# Binder residues at the C-terminal helix and R113 loops of a flavodoxin-like domain

Target, a flavodoxin-like domain-containing protein from Pseudomonadota: MASLLIVYHSRTGGSRQMADAAAEAARAETDTRLMRAREAGPDDLLAADGYLFCAPENLAALSGEMKEFFDRCYYPVLGRIEGRAYAQMVCAGSDGENAARQTARIATGWRLREVQEPLIICTHAQTQEAILAEKTIPDDDLRKCRELGQAMAAGLAMGAF

Starting binder, a 91-residue minibinder: MDRFDAELFDNLVDFLSDLFGFGRFGPEQRRKLRHGYRYFVWLMRQAGFDPFDDDFDFDDLDDRDRRRFRAVFKMMLDNPDLLDYFRRRFR

The two are predicted to dock like this:
């Protein structure tokens, strides 16, 4: 059975809620592992058939812990995961586009196949207090995360990708 | 490689209309489906459903297969560039 790896990073709970929602829905369709970025490594990428990356945009860029995961894993798996399907989710204050772009550039370097436009969920946190506060992602946005997780997993299970 | 079959295409449109709970497909949605027709037929066959079979019936799909087709076909129909990529790969 094809397998999905969901790698996430979260500081204030937003990305974790999004990743949890996607993983729950994905597990109904195929084997799915949910791993923190700091704990996932090259062997985990090699073992999976497709990927869902979920991280916040911090300071107008992909979060440092997710970037570190990509830095640590990039060359060990380069040339060994070509053509595998991926998608991404971003938790942002008001934008998220640059974080998504950075992940997409790394994925293109790996020759992964993007199967969905980035799902960017904005919390609209703009004050220091709101930015640092724990987040609660609205149910309608979590539904979008579930749909993406399910679609990725179903596509892998059916051999669509 | 299957040739275009207008009757099968109409059956596929009916199937997707039932699957998504929509009314009849408009011209844009029909165009996308026609563009990806062979890929969708191939994917159904990989799941064990032959849309060329006279006995094929939407009501014979179990909940798992309906859920999977709904998710994957929606993804492809909502993302024309993705549909075009996989259409060429699975011709």
């Amino acid at each position: 059975m094809a397998s999905l790896l969901i790698v996430y990073h979260s500081r204030t709970g937003g990305s974790r809620q999004m990743a949890d929602a996607a993983a729950e829905a994905a597990r109904a369709e195929t084997d799915t592992r949910l791993m923190r970025a700091r704990e996932a490594g090259p062997d985990d990428l090699l073992a999976a058939d497709g990927y869902l990356f979920c991280a916040p945009e911090n300071l107008a860029a992909l979060s440092g812990e997710m970037k570190e995961f990509f830095d640590r894993c990039y060359y060990p798996v380069l040339g060994r995961i070509e053509g595998r399907a991926y998608a991404q989710m971003v938790c942002a204050g008001s934008d998220g586009e640059n974080a998504a772009r950075q992940t997409a550039r790394i994925a293109t370097g790996w020759r992964l196949r993007e199967v969905q436009e980035p799902l960017i969920i904005c919390t609209h946190a703009q004050t220091q207090e709101a930015i640092l506060a724990e987040k609660t992602i609205p149910d309608d946005d979590l539904r979008k995360c579930r749909e993406l997780g399910q679609a990725m997993a179903a596509g892998l299970a059916m051999g669509a990708f | 490689m299957d040739r275009f079959d207008a009757e099968l295409f109409d059956n596929l449109v009916d199937f997707l209309s039932d699957l998504f709970g929509f009314g009849r497909f408009g011209p844009e949605q029909r165009r996308k489906l026609r563009h990806g027709y062979r890929y969708f037929v191939w994917l159904m066959r990989q799941a064990g459903f032959d849309p060329f079979d006279d006995d094929f019936d939407f009501d014979d799909l179990d909940d798992r297969d309906r859920r999977r087709f709904r998710a994957v076909f929606k993804m492809m129909l909502d993302n024309p560039d993705l549909l075009d990529y996989f259409r060429r790969r699975f011709r």

Every structure and outcome below is a computer prediction, and none has been confirmed by experiment.

## The site and the starting contacts

The target's site combines E29, a helical stretch from E147 to M158, and loops holding R113, V115, Q116 and G159 to F161. It offers an acidic spot at E29, a basic one at R113, and apolar side chains between them.

The binder covers it mainly with helix 3. R67 and R68 form salt bridges with the target's E29, F69 and V72 lie against M158, and M75 reaches V115, A151 and F161. Helix 2 adds Y39 and L43 near A160, while helix 4 brings L82 and Y85 to R113 and F86 to F161. Each variant below is compared with the working design, the best found up to that point.

## Helices 3 and 4 along the target's helix

The first variant combines V72A in helix 3 with L82Y and R89E in helix 4. It shows a large predicted loss, and the working design stays unchanged. V72 had packed against the target's A154 and M158, and L82 against R113 and V115; R89 had no steady contact. The variant's placement is too uncertain for its new contacts to be read. Alanine is smaller than valine, so A72 may fill the space beside M158 less well.

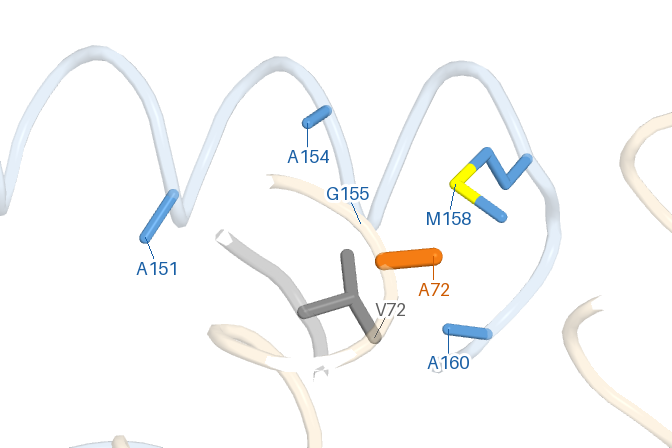
V72A laid onto the earlier design's pose, with the old side chain in gray, the new one in orange and target residues including A154 and M158 in blue. Here and below, any dashes link polar atoms that lie close in one sampled model; the text goes by what most predictions agree on, which may be fewer bonds.

The next variant carries R67V and R68K in helix 3 and F90E in helix 4. It is predicted to bind much more weakly and is set aside. R67 had paired with the target's E29, packed on Q150 and hydrogen-bonded to Q150 through its own backbone. R68 had paired with E29, hydrogen-bonded to E29's backbone and packed on A154 and M158. F90 had no steady contact. No reliable placement emerges. Valine is short and uncharged, so V67 probably replaces neither the pairing with E29 nor much of the cover over Q150.

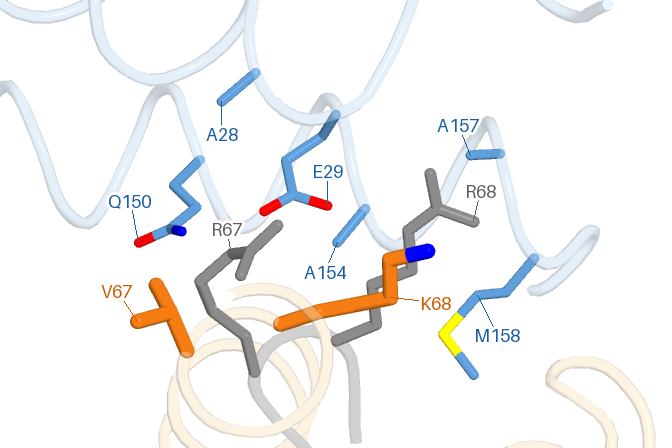
R67V and R68K, drawn with target residues including E29, Q150, A154 and M158.

L61I in a loop, A71L in helix 3 and F86L in helix 4 come together in the next variant. Predicted affinity increases clearly, and all three swaps carry forward. A71 had touched only the target's A151, whereas L71 packs on Q150, A151 and A154. F86 gives up its packing on F161, and L86 only grazes A160. Residue 61 has no steady contact before or after. The broader apolar cover from L71 is a plausible source of the gain, though no variant isolates it.

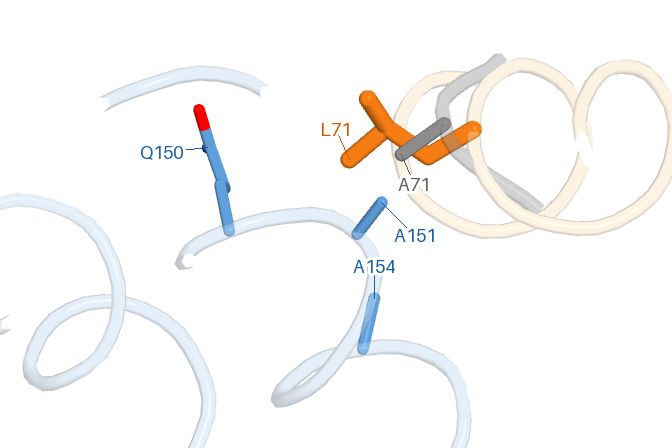
A71L, drawn with target residues Q150, A151 and A154.

The following variant joins R68M in helix 3 to L82R and Y85W in helix 4. The result is a large predicted loss, so the working design stands. R68 had held the target's E29 while packing on A154 and M158; L82 had packed on R113 and V115, and Y85 on R113. The new complex cannot be placed with confidence. R82 would bring a second positive charge close to R113, and repulsion between them may contribute.

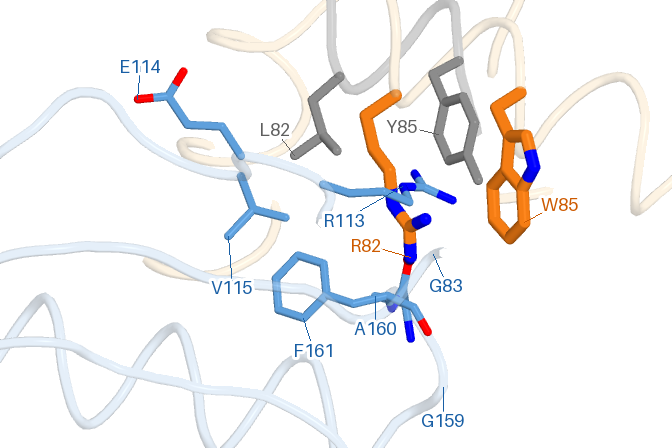
L82R and Y85W, drawn with target residues including R113, V115 and F161.

## From the E29 edge to the R113 loop

R67Y in helix 3, N79A in the following loop and Y85E in helix 4 make up the next variant. Predicted affinity decreases sharply, and none of the three is kept. Y67 exchanges the salt bridge with the target's E29 for packing on Q150, and E85 exchanges packing on R113 for a salt bridge with it. A79 loses N79's light touches on V115, Q116 and E117. Elsewhere, V72 gains G155, but R68 loses its hydrogen bond to E29's backbone and its packing on A154, and L82 loses V115. These mixed changes do not explain so large a loss.

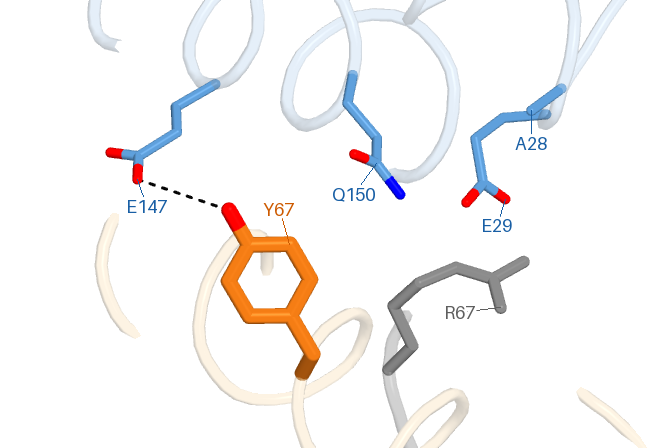
R67Y, drawn with target residues including E29, E147 and Q150.

Another variant places Q46Y in helix 2, M75F in helix 3 and L82K in helix 4. It is predicted to bind far more weakly, and the working design is retained. Q46 had brushed the target's M158, M75 had packed on V115, A151 and F161, and L82 on R113 and V115. Their replacements have no dependable placement. As K82 is positively charged, like R113, repulsion there may again play a part.

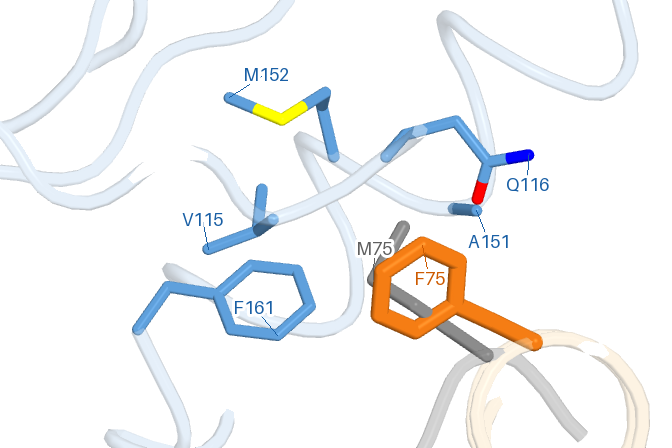
M75F, drawn with target residues including V115, A151 and F161.

Next come L43V in helix 2 with F69H and M75E in helix 3. This variant suffers a large predicted loss and goes no further. All three original side chains had made apolar contacts with the target: L43 with M158 and A160, F69 with M158, and M75 with V115, A151 and F161. The prediction settles on no clear arrangement for the new ones. A charged glutamate among V115, A151 and F161 is probably unfavorable.

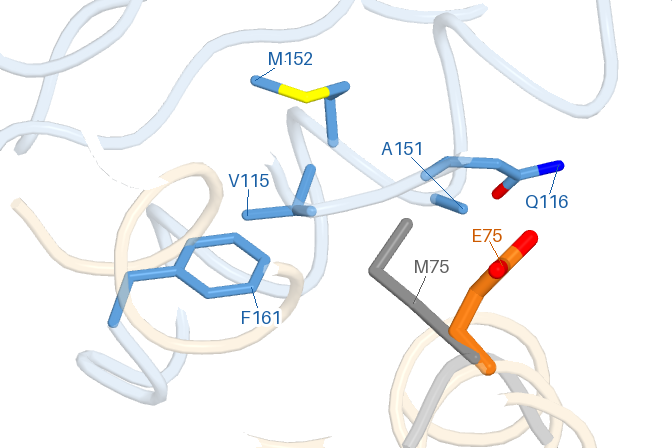
M75E laid onto the earlier design's pose, with target residues including V115, A151 and F161.

G23D in a loop, Y39S in helix 2 and R67Y in helix 3 form the next variant. A clear predicted gain follows, and the three swaps join the working design. Y67 leaves the target's E29 and packs on Q150, while S39 loses Y39's hydrogen bond to A160's backbone. Residue 23 touches nothing steadily in either design. R68 keeps its salt bridge with E29 but loses the hydrogen bond to E29's backbone and its packing on A154. In return, L71 reaches E147, V72 reaches G155 and L82 reaches F161. The added packing may outweigh the lost polar contacts, but credit cannot be divided among the swaps.

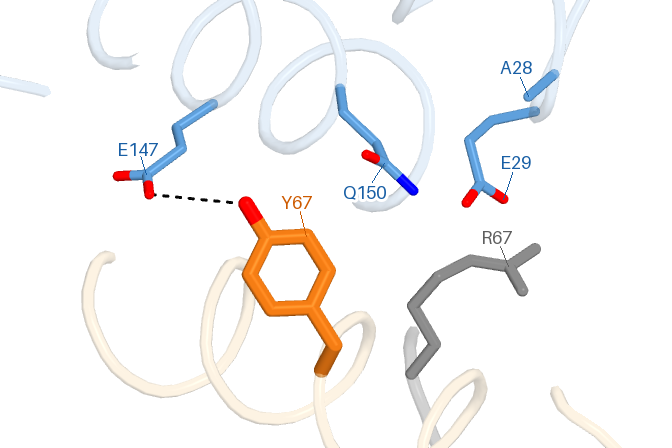
R67Y, drawn with target residues including E29, E147 and Q150.

## The helix 3 face and the outer part of helix 4

The next variant has F69P and L71D in helix 3 and F90R in helix 4. Predicted affinity falls steeply, and the working design remains as it was. F69 had packed on the target's M158, L71 on E147, Q150 and A151, and F90 had skimmed G159. No trustworthy contacts can be assigned to the new residues. Proline is poorly suited to the interior of a helix, so P69 may disturb helix 3 itself.

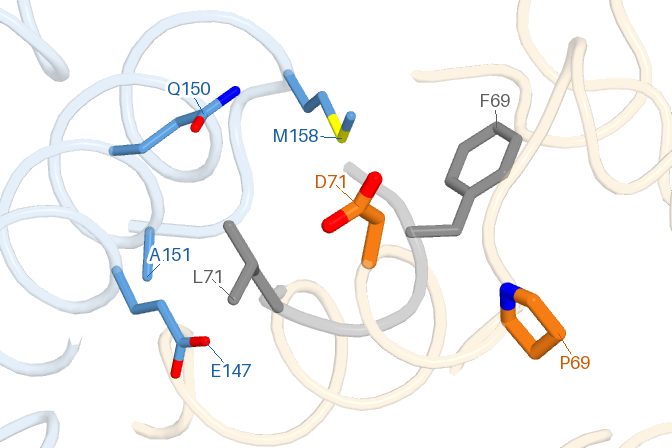
F69P and L71D laid onto the earlier design's pose, with target residues E147, Q150, A151 and M158.

R68K and F69Q in helix 3 are then paired with L86K in helix 4. The variant is predicted to bind much more weakly, and its swaps are dropped. R68 had paired with the target's E29 and packed on E29 and M158, F69 had also packed on M158, and L86 on A160. The variant's placement is unresolved. Polar Q69 probably suits the apolar side chain of M158 less well than phenylalanine does.

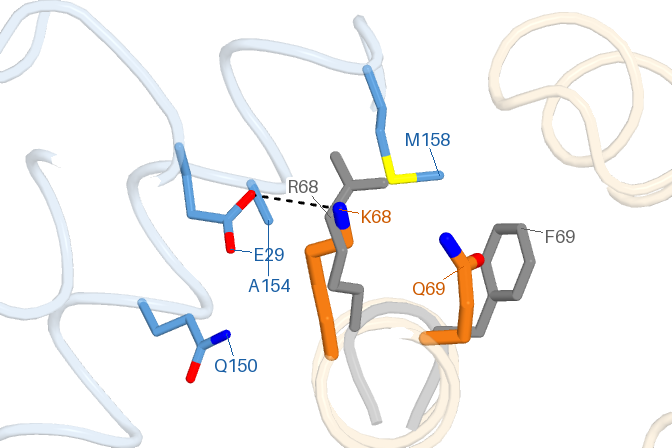
R68K and F69Q, drawn with target residues E29, Q150, A154 and M158.

M76L in helix 3 enters alongside Y85E and F90L in helix 4. This brings a clear predicted gain, and all three swaps are carried forward. E85 still packs on the target's R113 and now also forms a salt bridge with it. L76 grazes A160, where M76 had no steady contact, and L90 gives up F90's light touch on G159. W42 in helix 2 newly packs on G159. Opposite charges at E85 and R113 plausibly help, although Y85E also appeared in a variant with a large predicted loss, so its effect may depend on its companions.

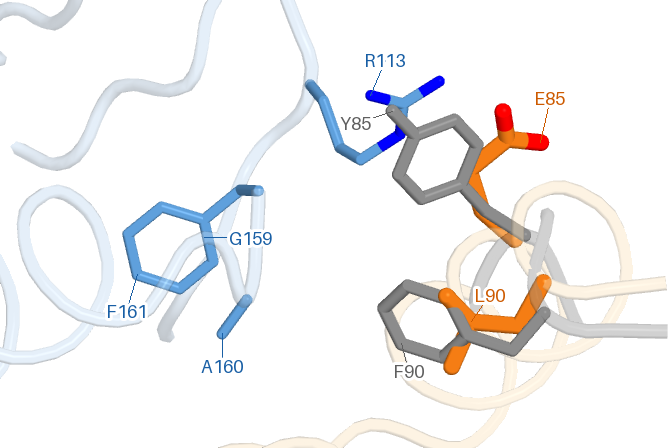
Y85E and F90L, drawn with target residues R113, G159, A160 and F161.

## Helix 3 and the N79 loop

The next variant combines R68Y and V72M in helix 3 with N79Y in the loop after it. Its predicted loss is large, leaving the working design in place. R68 had paired with the target's E29 and packed on M158, V72 had packed on A154, G155 and M158, and the side chain of N79 had hydrogen-bonded to V115's backbone. What replaces these contacts is unclear. Y68 has no positive charge to pair with E29, which may be part of the cause.

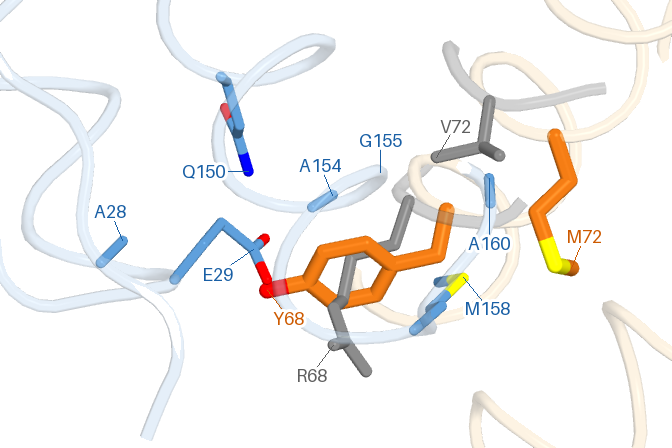
R68Y and V72M laid onto the earlier design's pose, with target residues including E29, A154, G155 and M158.

Y67R, L71R and M75R follow, all in helix 3. Predicted affinity drops heavily, and none is adopted. Y67 had packed on the target's Q150, L71 on E147, Q150 and A151, and M75 on V115, A151 and F161. The prediction gives no firm position for the arginines. Placing a positive charge at 75, among mostly apolar neighbors, is a likely drawback.

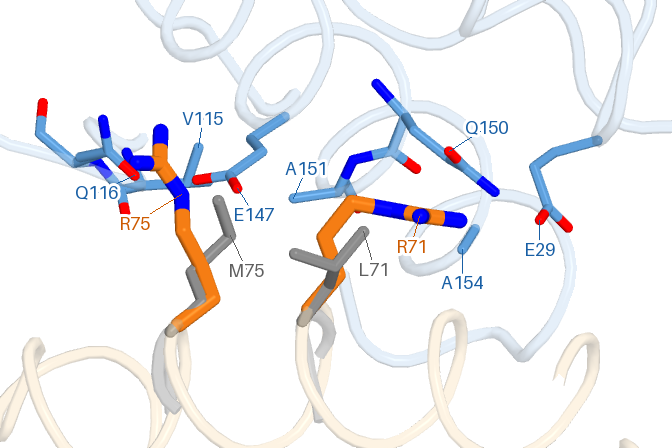
L71R and M75R laid onto the earlier design's pose, with target residues including V115, E147, Q150 and A151.

Another variant brings Q46N in helix 2, M75K in helix 3 and N79F in the loop. It too shows a large predicted loss, and the working design holds. N46 replaces packing on the target's M158 with a side-chain hydrogen bond to M158's backbone. K75 hydrogen-bonds to Q116 and packs on Q116 and A151, but loses V115 and F161. F79 packs on Q116 without N79's hydrogen bond to V115's backbone, and A47 no longer packs on M158. The new polar contacts apparently do not make up for the lost apolar packing.

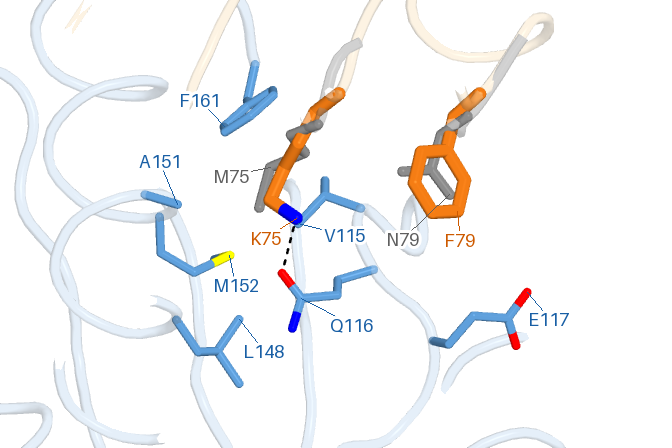
M75K and N79F, drawn with target residues including V115, Q116, A151 and F161.

R68Q in helix 3, N79D in the loop and R89M in helix 4 are tested together. The predicted loss is again large, and the working design is unchanged. R68 had paired with the target's E29, while N79 and R89 had hydrogen-bonded to the backbones of V115 and G159. None of the replacements makes a steady contact, and the binder sits differently on the target. Without its positive charge, Q68 cannot form the salt bridge with E29, which may help explain the shift.

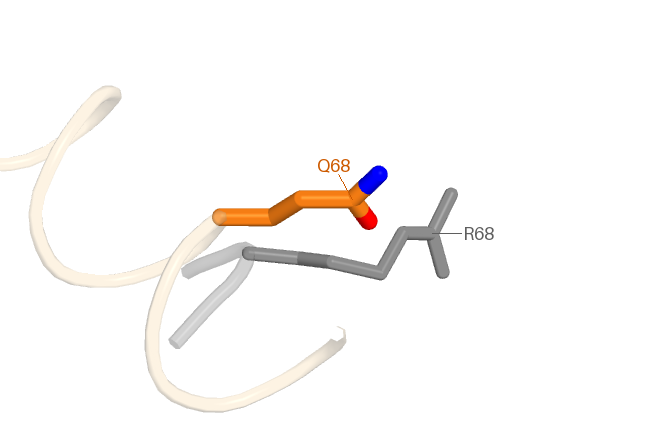
R68Q, with the old binder laid onto the new pose; no target residue is close enough to be drawn.

## The complete interface

The best design carries L61I, A71L, F86L, G23D, Y39S, R67Y, M76L, Y85E and F90L: MDRFDAELFDNLVDFLSDLFGFDRFGPEQRRKLRHGYRSFVWLMRQAGFDPFDDDFDFDDIDDRDRYRFRLVFKMLLDNPDLLDELRRRLR

It shows a large predicted gain over the starting binder. Y67, L71, V72 and M75 cover the target's helix, R68 pairs with E29 and E85 with R113, and N79 and R89 hydrogen-bond to loop backbones.

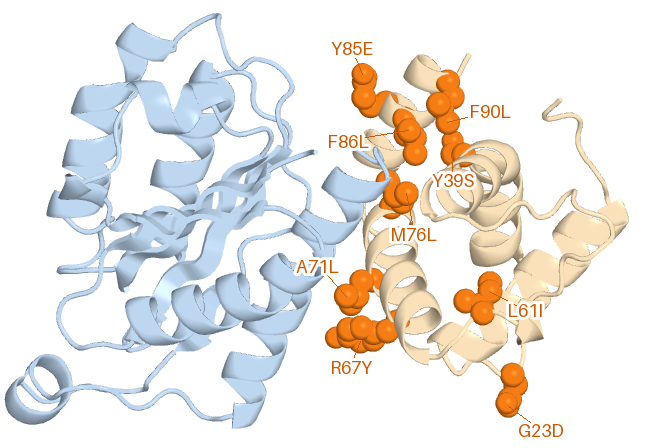
The whole complex, with the target in pale blue, the binder in pale orange and the side chains that differ from the start as orange spheres.

## What this target wants from a binder

The predictions favor an apolar strip on helix 3, with charged residues at its edges. Leucine at 71 and methionine at 75 suit the target's Q150, A151, V115 and F161; every variant with a charge at either position loses heavily. M75F also sits in a losing variant, so being apolar may not be enough at 75. Valine at 72 and phenylalanine at 69 are best kept, since every variant changing them does worse. Tyrosine at 67 works over Q150 in the best design.

At the edges, arginine at 68 serves E29. Even lysine, which keeps the charge, appears only in losing variants. Near R113, the predictions favor leucine at 82 and advise against lysine or arginine there. Glutamate at 85 can pair with R113, but its record is mixed. Asparagine at 79 seems worth keeping for its hydrogen bond to V115's backbone, as all four replacements fall in losing variants.

Because swaps were always made in threes, these are preferences for whole combinations, and the share of any one residue remains uncertain.